User: How does this minibinder sit on its target, the 23S rRNA (adenine(2503)-C(2))-methyltransferase from Bacillota?

Target: MTLTGFLSPDCERGCKSMEMVRPAARRSVGETQPPLPSIYSLTLDELKEWLVAQGEKPFRATQIYEWLYQNRVTDFADMTNLPKRLREQLASSFSITTLKTVVKQTSKDGTIKFLFELHDGYSIETVLMRHNYGNSVCVTTQVGCRIGCTFCASTLGGLKRHLEAGEIVAQVVQVQKALDDTNERVSSIVVMGIGEPFDNYDALIKFLRIVNHPKG

Starting design: QSEKEVKARIERQLRRAELIKKEFKGKSNYKNIKKGVDRLLAEFLMRLAKEYPSLLPYIFPLLVKVLHQ

Backbone model:
Amino acid sequence: MTLTGFLSPDCERGCKSMEMVRPAARRSVGETQPPLPSIYSLTLDELKEWLVAQGEKPFRATQIYEWLYQNRVTDFADMTNLPKRLREQLASSFSITTLKTVVKQTSKDGTIKFLFELHDGYSIETVLMRHNYGNSVCVTTQVGCRIGCTFCASTLGGLKRHLEAGEIVAQVVQVQKALDDTNERVSSIVVMGIGEPFDNYDALIKFLRIVNHPKG
Amino acid sequence: QSEKEVKARIERQLRRAELIKKEFKGKSNYKNIKKGVDRLLAEFLMRLAKEYPSLLPYIFPLLVKVLHQ
């Protein structure tokens, strides 16, 4: 799995398309309650600690990770090898982040550009690059860009916020779910090289810990 | 933006890149993580060199080091 910054000519085509469908200014956040924290933001060790605090055995963390990342369930009730009480505790404590696909654009070369809507109404771009040798997903770590970038029109509004680790993870999960329909896999992950690449250090390093795990 | 401010931005990115690499040193996918971090850093440095040509004597040695790691 390769983590790289990536800029390509397709970034400009994506920006032009996104201008036509540019997400509206974030809807009033005061009308939308923040969701529960995303379980995708927890490293395996953090999940083990949470389980112990709930009176559960830490080996359950691996079972939960398998449900999240191998089966890609979106409902804790589907984790049927867990006790019902634990499934209810998970559902009351966390969300499983699901990104709403607002725009999906497929290029002639098989590249797919997604515009995903976040829980607070902001939108982000994720790019699936399909090749004979494998599929790469280019993930976004921030909403907007502090530095003018040719990738998207969102630079007009500047940086809105950094993504949490779970919002970065959810991009990979969502793209992999789309590939499941054609029995393909994400073979590499590229971090989108916009702005200052390590400004979202805390979320990025946590994302790397999560995806670097054998079960993630 | 002053040259001092740009240098501070560069140093922050270099430090954070090094912390990420240090975290994963010795782990199974370290090579891939190092490659990705170094590529992001090189792309950042190249963008700054274009934006601030007067800093090229400062940026160029850093870029060479990153590309030769």

Advisor: The structures and outcomes here are all computed predictions, not measurements. Two binder helices surround the target's F198, meeting it with Q13, R16, A17 and I20 from the first helix and V37, L40 and L41 from the second. On one side, binder R9 and Q13 reach an acidic patch formed by target E196 and D199. On the other, binder E23 forms a salt bridge with target R209, and N29 in the binder's loop hydrogen-bonds to target N212.

User: What does Q13H/F24S do?

Advisor: It comes out far behind the start in the prediction. Binder Q13 hydrogen-bonds to target E196, D199 and the F198 backbone, while binder F24 rests against target L208, R209 and N212. The new design cannot be placed reliably, so its contacts are unknown. Disturbing both ends of the first helix's binding face may be too much, but neither swap can be blamed alone.

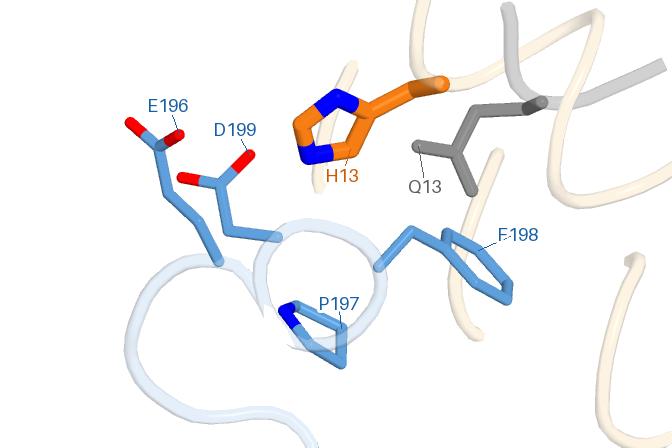
Q13H near target E196, P197, F198 and D199, with the old side chain gray, the new one orange and target residues blue. Each close-up shows one of several predicted models, with close polar atoms joined by dashes; some don't hold up in repeat predictions, and the text doesn't count them.

User: And Q13N alone?

Advisor: It is superior by the score and becomes the current lead. The shorter amide gives up glutamine's bonds to target E196 and the F198 backbone, but still touches F198 and hydrogen-bonds to D199. Binder R9 also gains a salt bridge to D199, although binder R16 and F44 lose some contact. Asparagine may let the helix settle more comfortably.

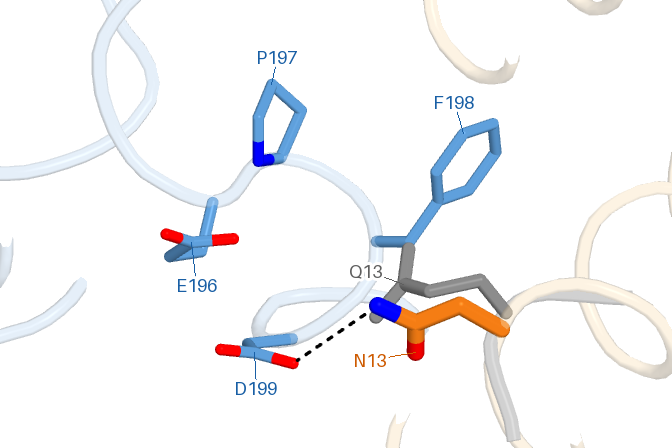
Q13N beside target E196, P197, F198 and D199.

User: With N13 in place, how does I20V fare?

Advisor: It is about level by the score, so the current lead stays. Binder I20 lies against target F198, Y201, L204 and I205, while valine, one carbon smaller, keeps only Y201 and I205. Binder R16 picks up contact with F198, which may partly compensate.

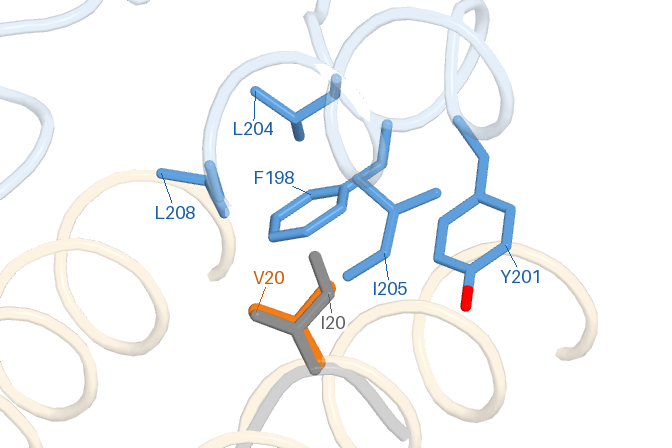
I20V among target F198, Y201, L204, I205 and L208.

User: What about G36A, in the second helix?

Advisor: The calculation disfavors it. Binder G36 just grazes the target loop at T4, G5 and F6, and alanine makes no lasting contact. There may be too little room for a methyl group, though the contacts alone do not establish that.

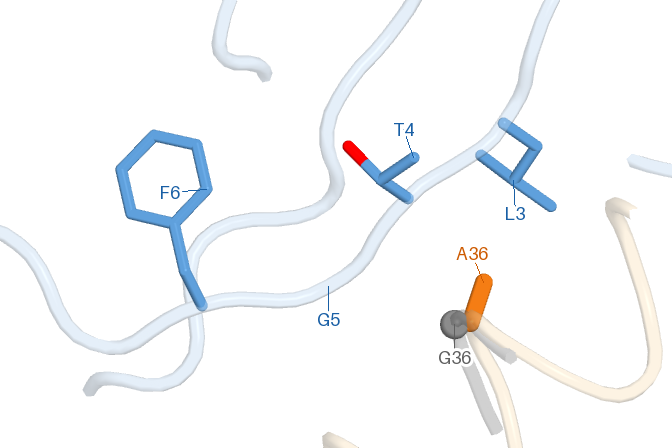
G36A beside target L3, T4, G5 and F6.

User: How does L40F compare?

Advisor: It is expected to be a much weaker binder than the current lead. Binder L40 nestles among target G5, F6, V191, P197 and F198, but phenylalanine retains only the last two. Binder R9 and N13 also lose their bonds to target D199. The rigid ring probably fits this hollow poorly and disturbs the wider interface.

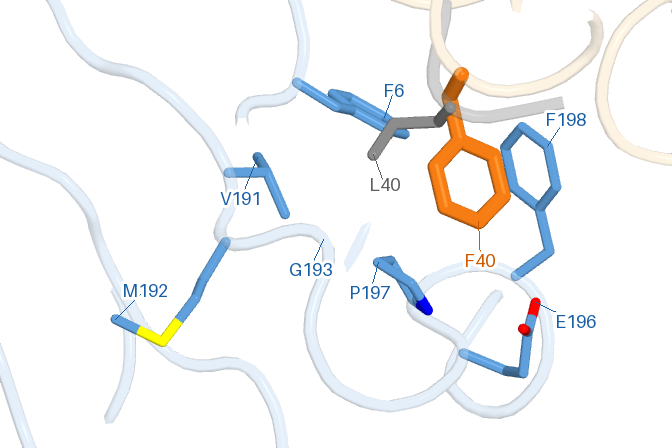
L40F with target residues including F6, V191, P197 and F198.

User: What happens with N13I/E51A?

Advisor: The prediction is essentially unchanged, and neither swap is kept. Isoleucine at binder position 13 loses the hydrogen bond to target D199 but leans on E196 and F198. Binder E51 only brushes target I147, and alanine has no stable partner. Added packing may offset the lost bond, though the two swaps' effects cannot be separated.

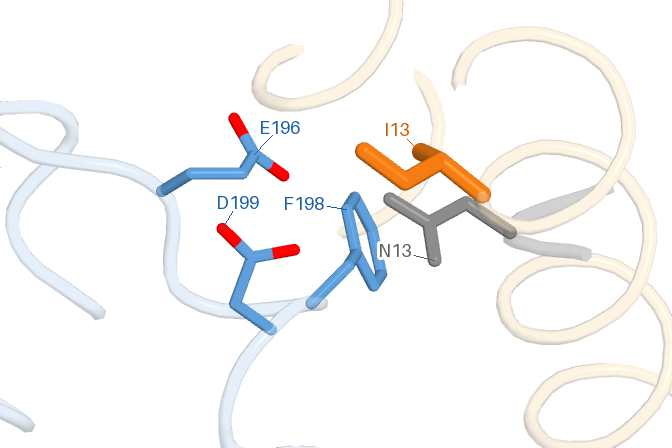
N13I near target E196, F198 and D199.

User: And R16P?

Advisor: This design is inferior by the score. Binder R16 hydrogen-bonds to the backbone of target F198 and lies along Y201. Proline touches both but cannot donate that bond, and binder R9, R12 and N13 all lose their links to target D199, despite some new contacts nearby. Proline's tendency to distort helices may contribute.

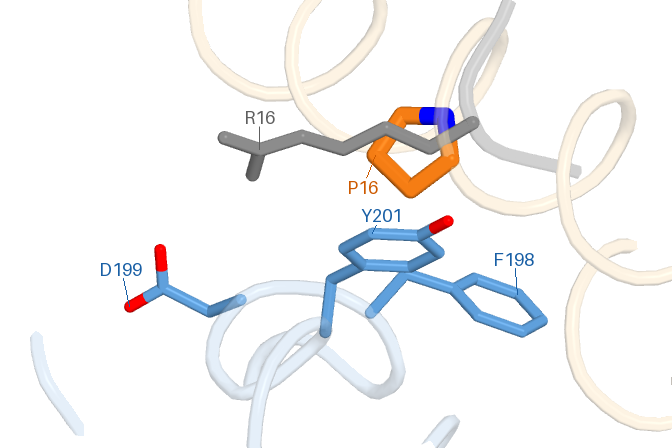
R16P beside target F198, D199 and Y201.

User: What does V37F do?

Advisor: It comes out behind in the prediction. Binder V37 touches only target F198, whereas phenylalanine also reaches L204 and L208. Meanwhile, binder I20 loses F198, and N13 loses its hydrogen bond to target D199. The ring seems to gain its contacts by crowding its neighbors.

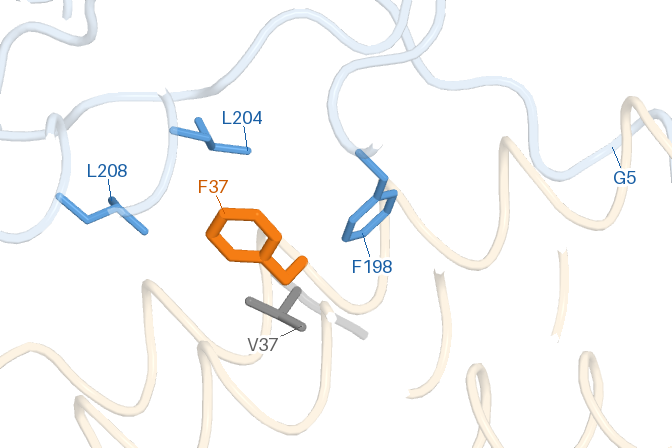
V37F among target G5, F198, L204 and L208.

User: How about A17H?

Advisor: The calculation has no clear preference, so alanine stays. Either residue sits against target F198. Binder R16 gains contact with that ring while binder R12 loses its salt bridge to target D199, perhaps an even trade.

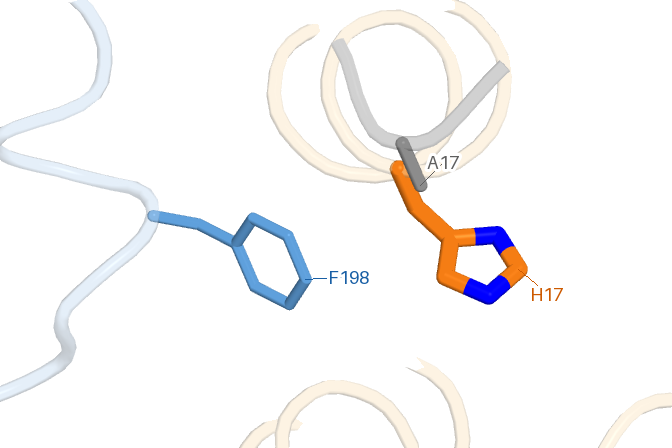
A17H next to target F198.

User: What is the outcome for R16S/L41I?

Advisor: It is strongly disfavored by the calculation. Serine at binder position 16 touches target F198 and Y201 but lacks arginine's backbone hydrogen bond, while isoleucine at 41 keeps leucine's contact with F198. Binder R9 and R12 lose their salt bridges to target D199. The resemblance to R16P suggests that arginine matters, although the branched isoleucine could share the blame.

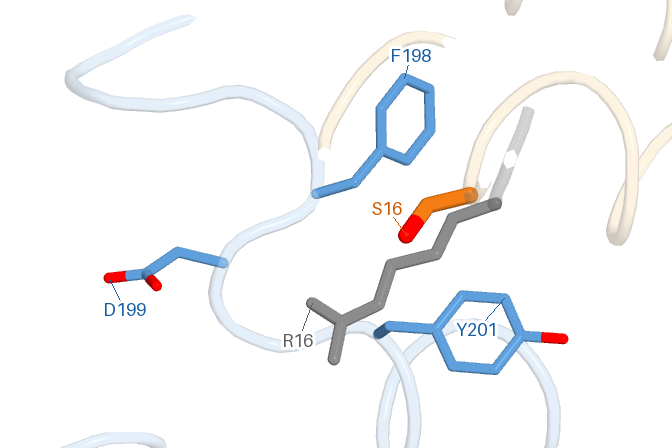
R16S near target F198, D199 and Y201.

User: And for R9S/L40M?

Advisor: That design is expected to be a weaker binder. Serine removes binder R9's salt bridge to target D199 and makes no lasting contact. Methionine at binder position 40 keeps target V191, P197 and F198 but exchanges G5 and F6 for L7. Binder N13 also loses its bond to D199, and I20 its contact with F198. Either swap could be responsible.

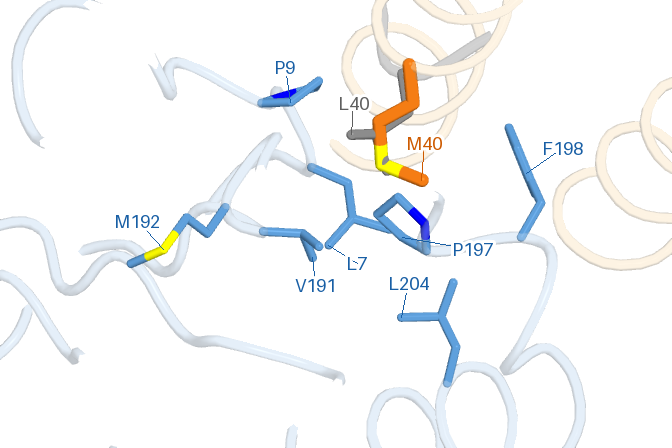
L40M with target residues including L7, V191, P197 and F198.

User: What does the charge reversal E43K do?

Advisor: It roughly ties with the current lead in the prediction and is not kept. Binder E43, in the second helix, touches target L7, while lysine only skims target C11 and G193. Neither forms a salt bridge, which may be why the sign of the charge matters little.

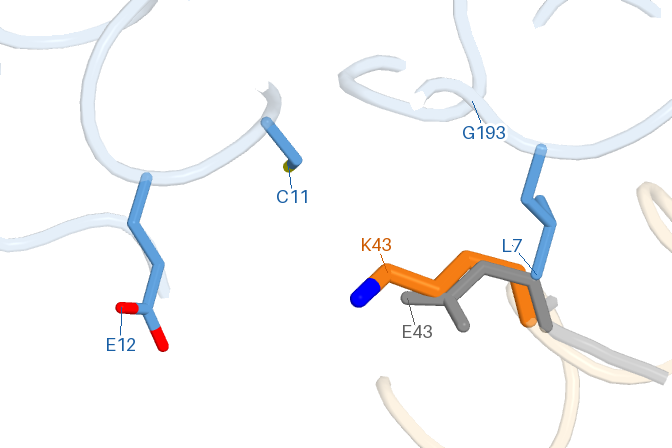
E43K near target L7, C11, E12 and G193.

User: How does R9H fare?

Advisor: It comes out ahead in the prediction, so the current lead now carries Q13N/R9H. Binder R9 pairs with target D199 but also sits near the positively charged target R146. Histidine, shorter and mostly neutral, hydrogen-bonds to D199 instead. It plausibly eases repulsion while keeping a polar link, even though binder R12 loses its salt bridge to D199.

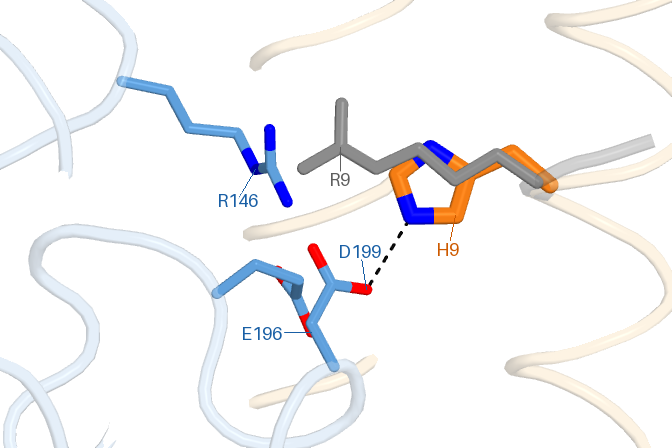
R9H among target R146, E196 and D199.

User: What about S28P/L41A on that design?

Advisor: The calculation favors it, and both swaps join the current lead. In the binder's loop, S28 has no stable partner, whereas P28 makes a backbone hydrogen bond to target N212. Alanine at binder position 41 gives up most of leucine's contact with target F198, while binder N32 and I33 gain contacts with target T4 and L3. Proline may steady the loop, or alanine may let the second helix settle, but neither is tested alone.

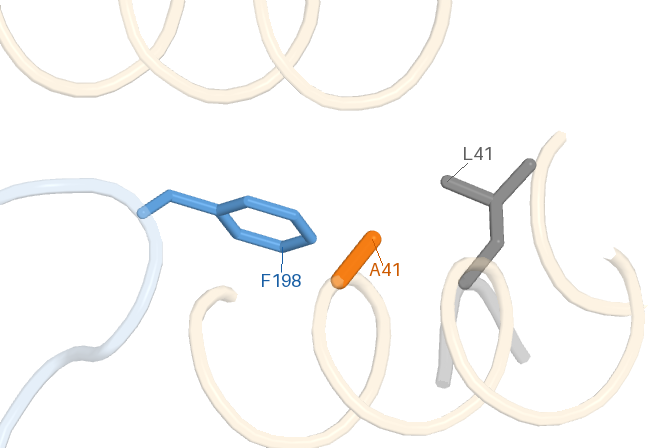
L41A beside target F198.

User: And I33P/E43L?

Advisor: It is far inferior by the score. Binder I33 rests on target L3, while proline only brushes target L208. Binder E43 has no persistent contact in the current lead, and leucine merely grazes target G193. The binder shifts, and its P28 and N29 lose their hydrogen bonds to target N212. Proline may distort the start of the second helix, though leucine's part is unresolved.

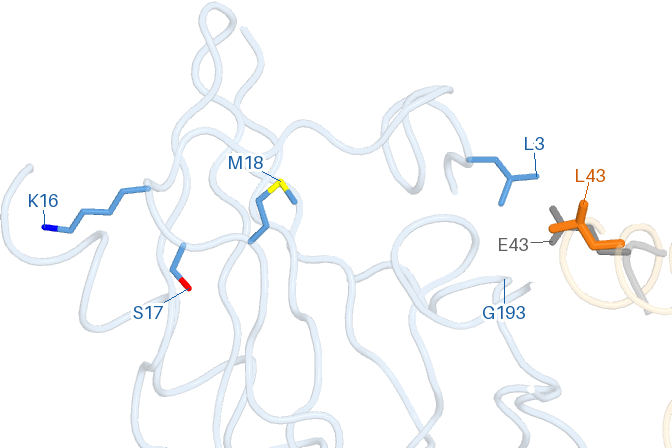
E43L with target L3, K16, S17, M18 and G193.

User: Which design is best overall?

Advisor: The one carrying R9H/Q13N/S28P/L41A, which comes out far ahead of the start and has a confidently predicted interface.

Its sequence: QSEKEVKAHIERNLRRAELIKKEFKGKPNYKNIKKGVDRLAAEFLMRLAKEYPSLLPYIFPLLVKVLHQ

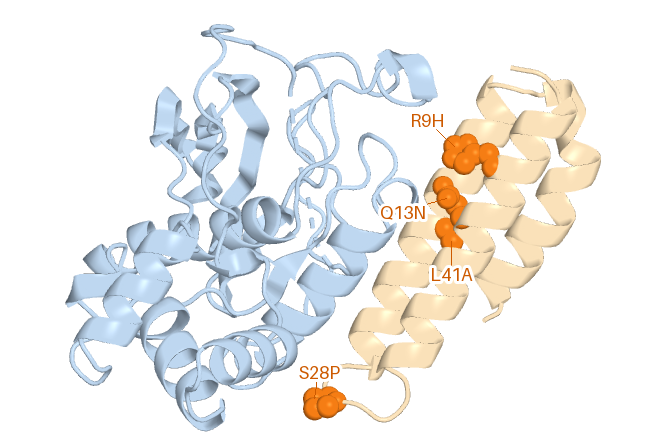
The whole final complex, with the target pale blue, the binder pale orange and side chains that differ from the start as orange spheres.

User: So what does this target want from a binder?

Advisor: The predictions favor a snug nonpolar fit around target F198, supplied by binder A17, I20, V37 and L40. Valine is tolerated at 20 and histidine at 17, and alanine suits 41, at least alongside P28. At the acidic patch, they favor compact hydrogen-bonding residues, binder H9 and N13, which engage target D199 without putting an arginine beside target R146. They also favor keeping binder R16, which bonds to the target's F198 backbone and lies along Y201.

Around this center, the best design holds target N212 through binder P28 and N29, R209 through E23 and F24, and E196 through F44 and R47, though none of these binder positions is tested singly.

The calculation disfavors phenylalanine at binder position 37 or 40, alanine in place of G36, and proline at 16. The pairs Q13H/F24S, R16S/L41I, R9S/L40M and I33P/E43L also fall behind. Overall, the predictions favor side chains that fit around target F198 while leaving the polar links on either side intact.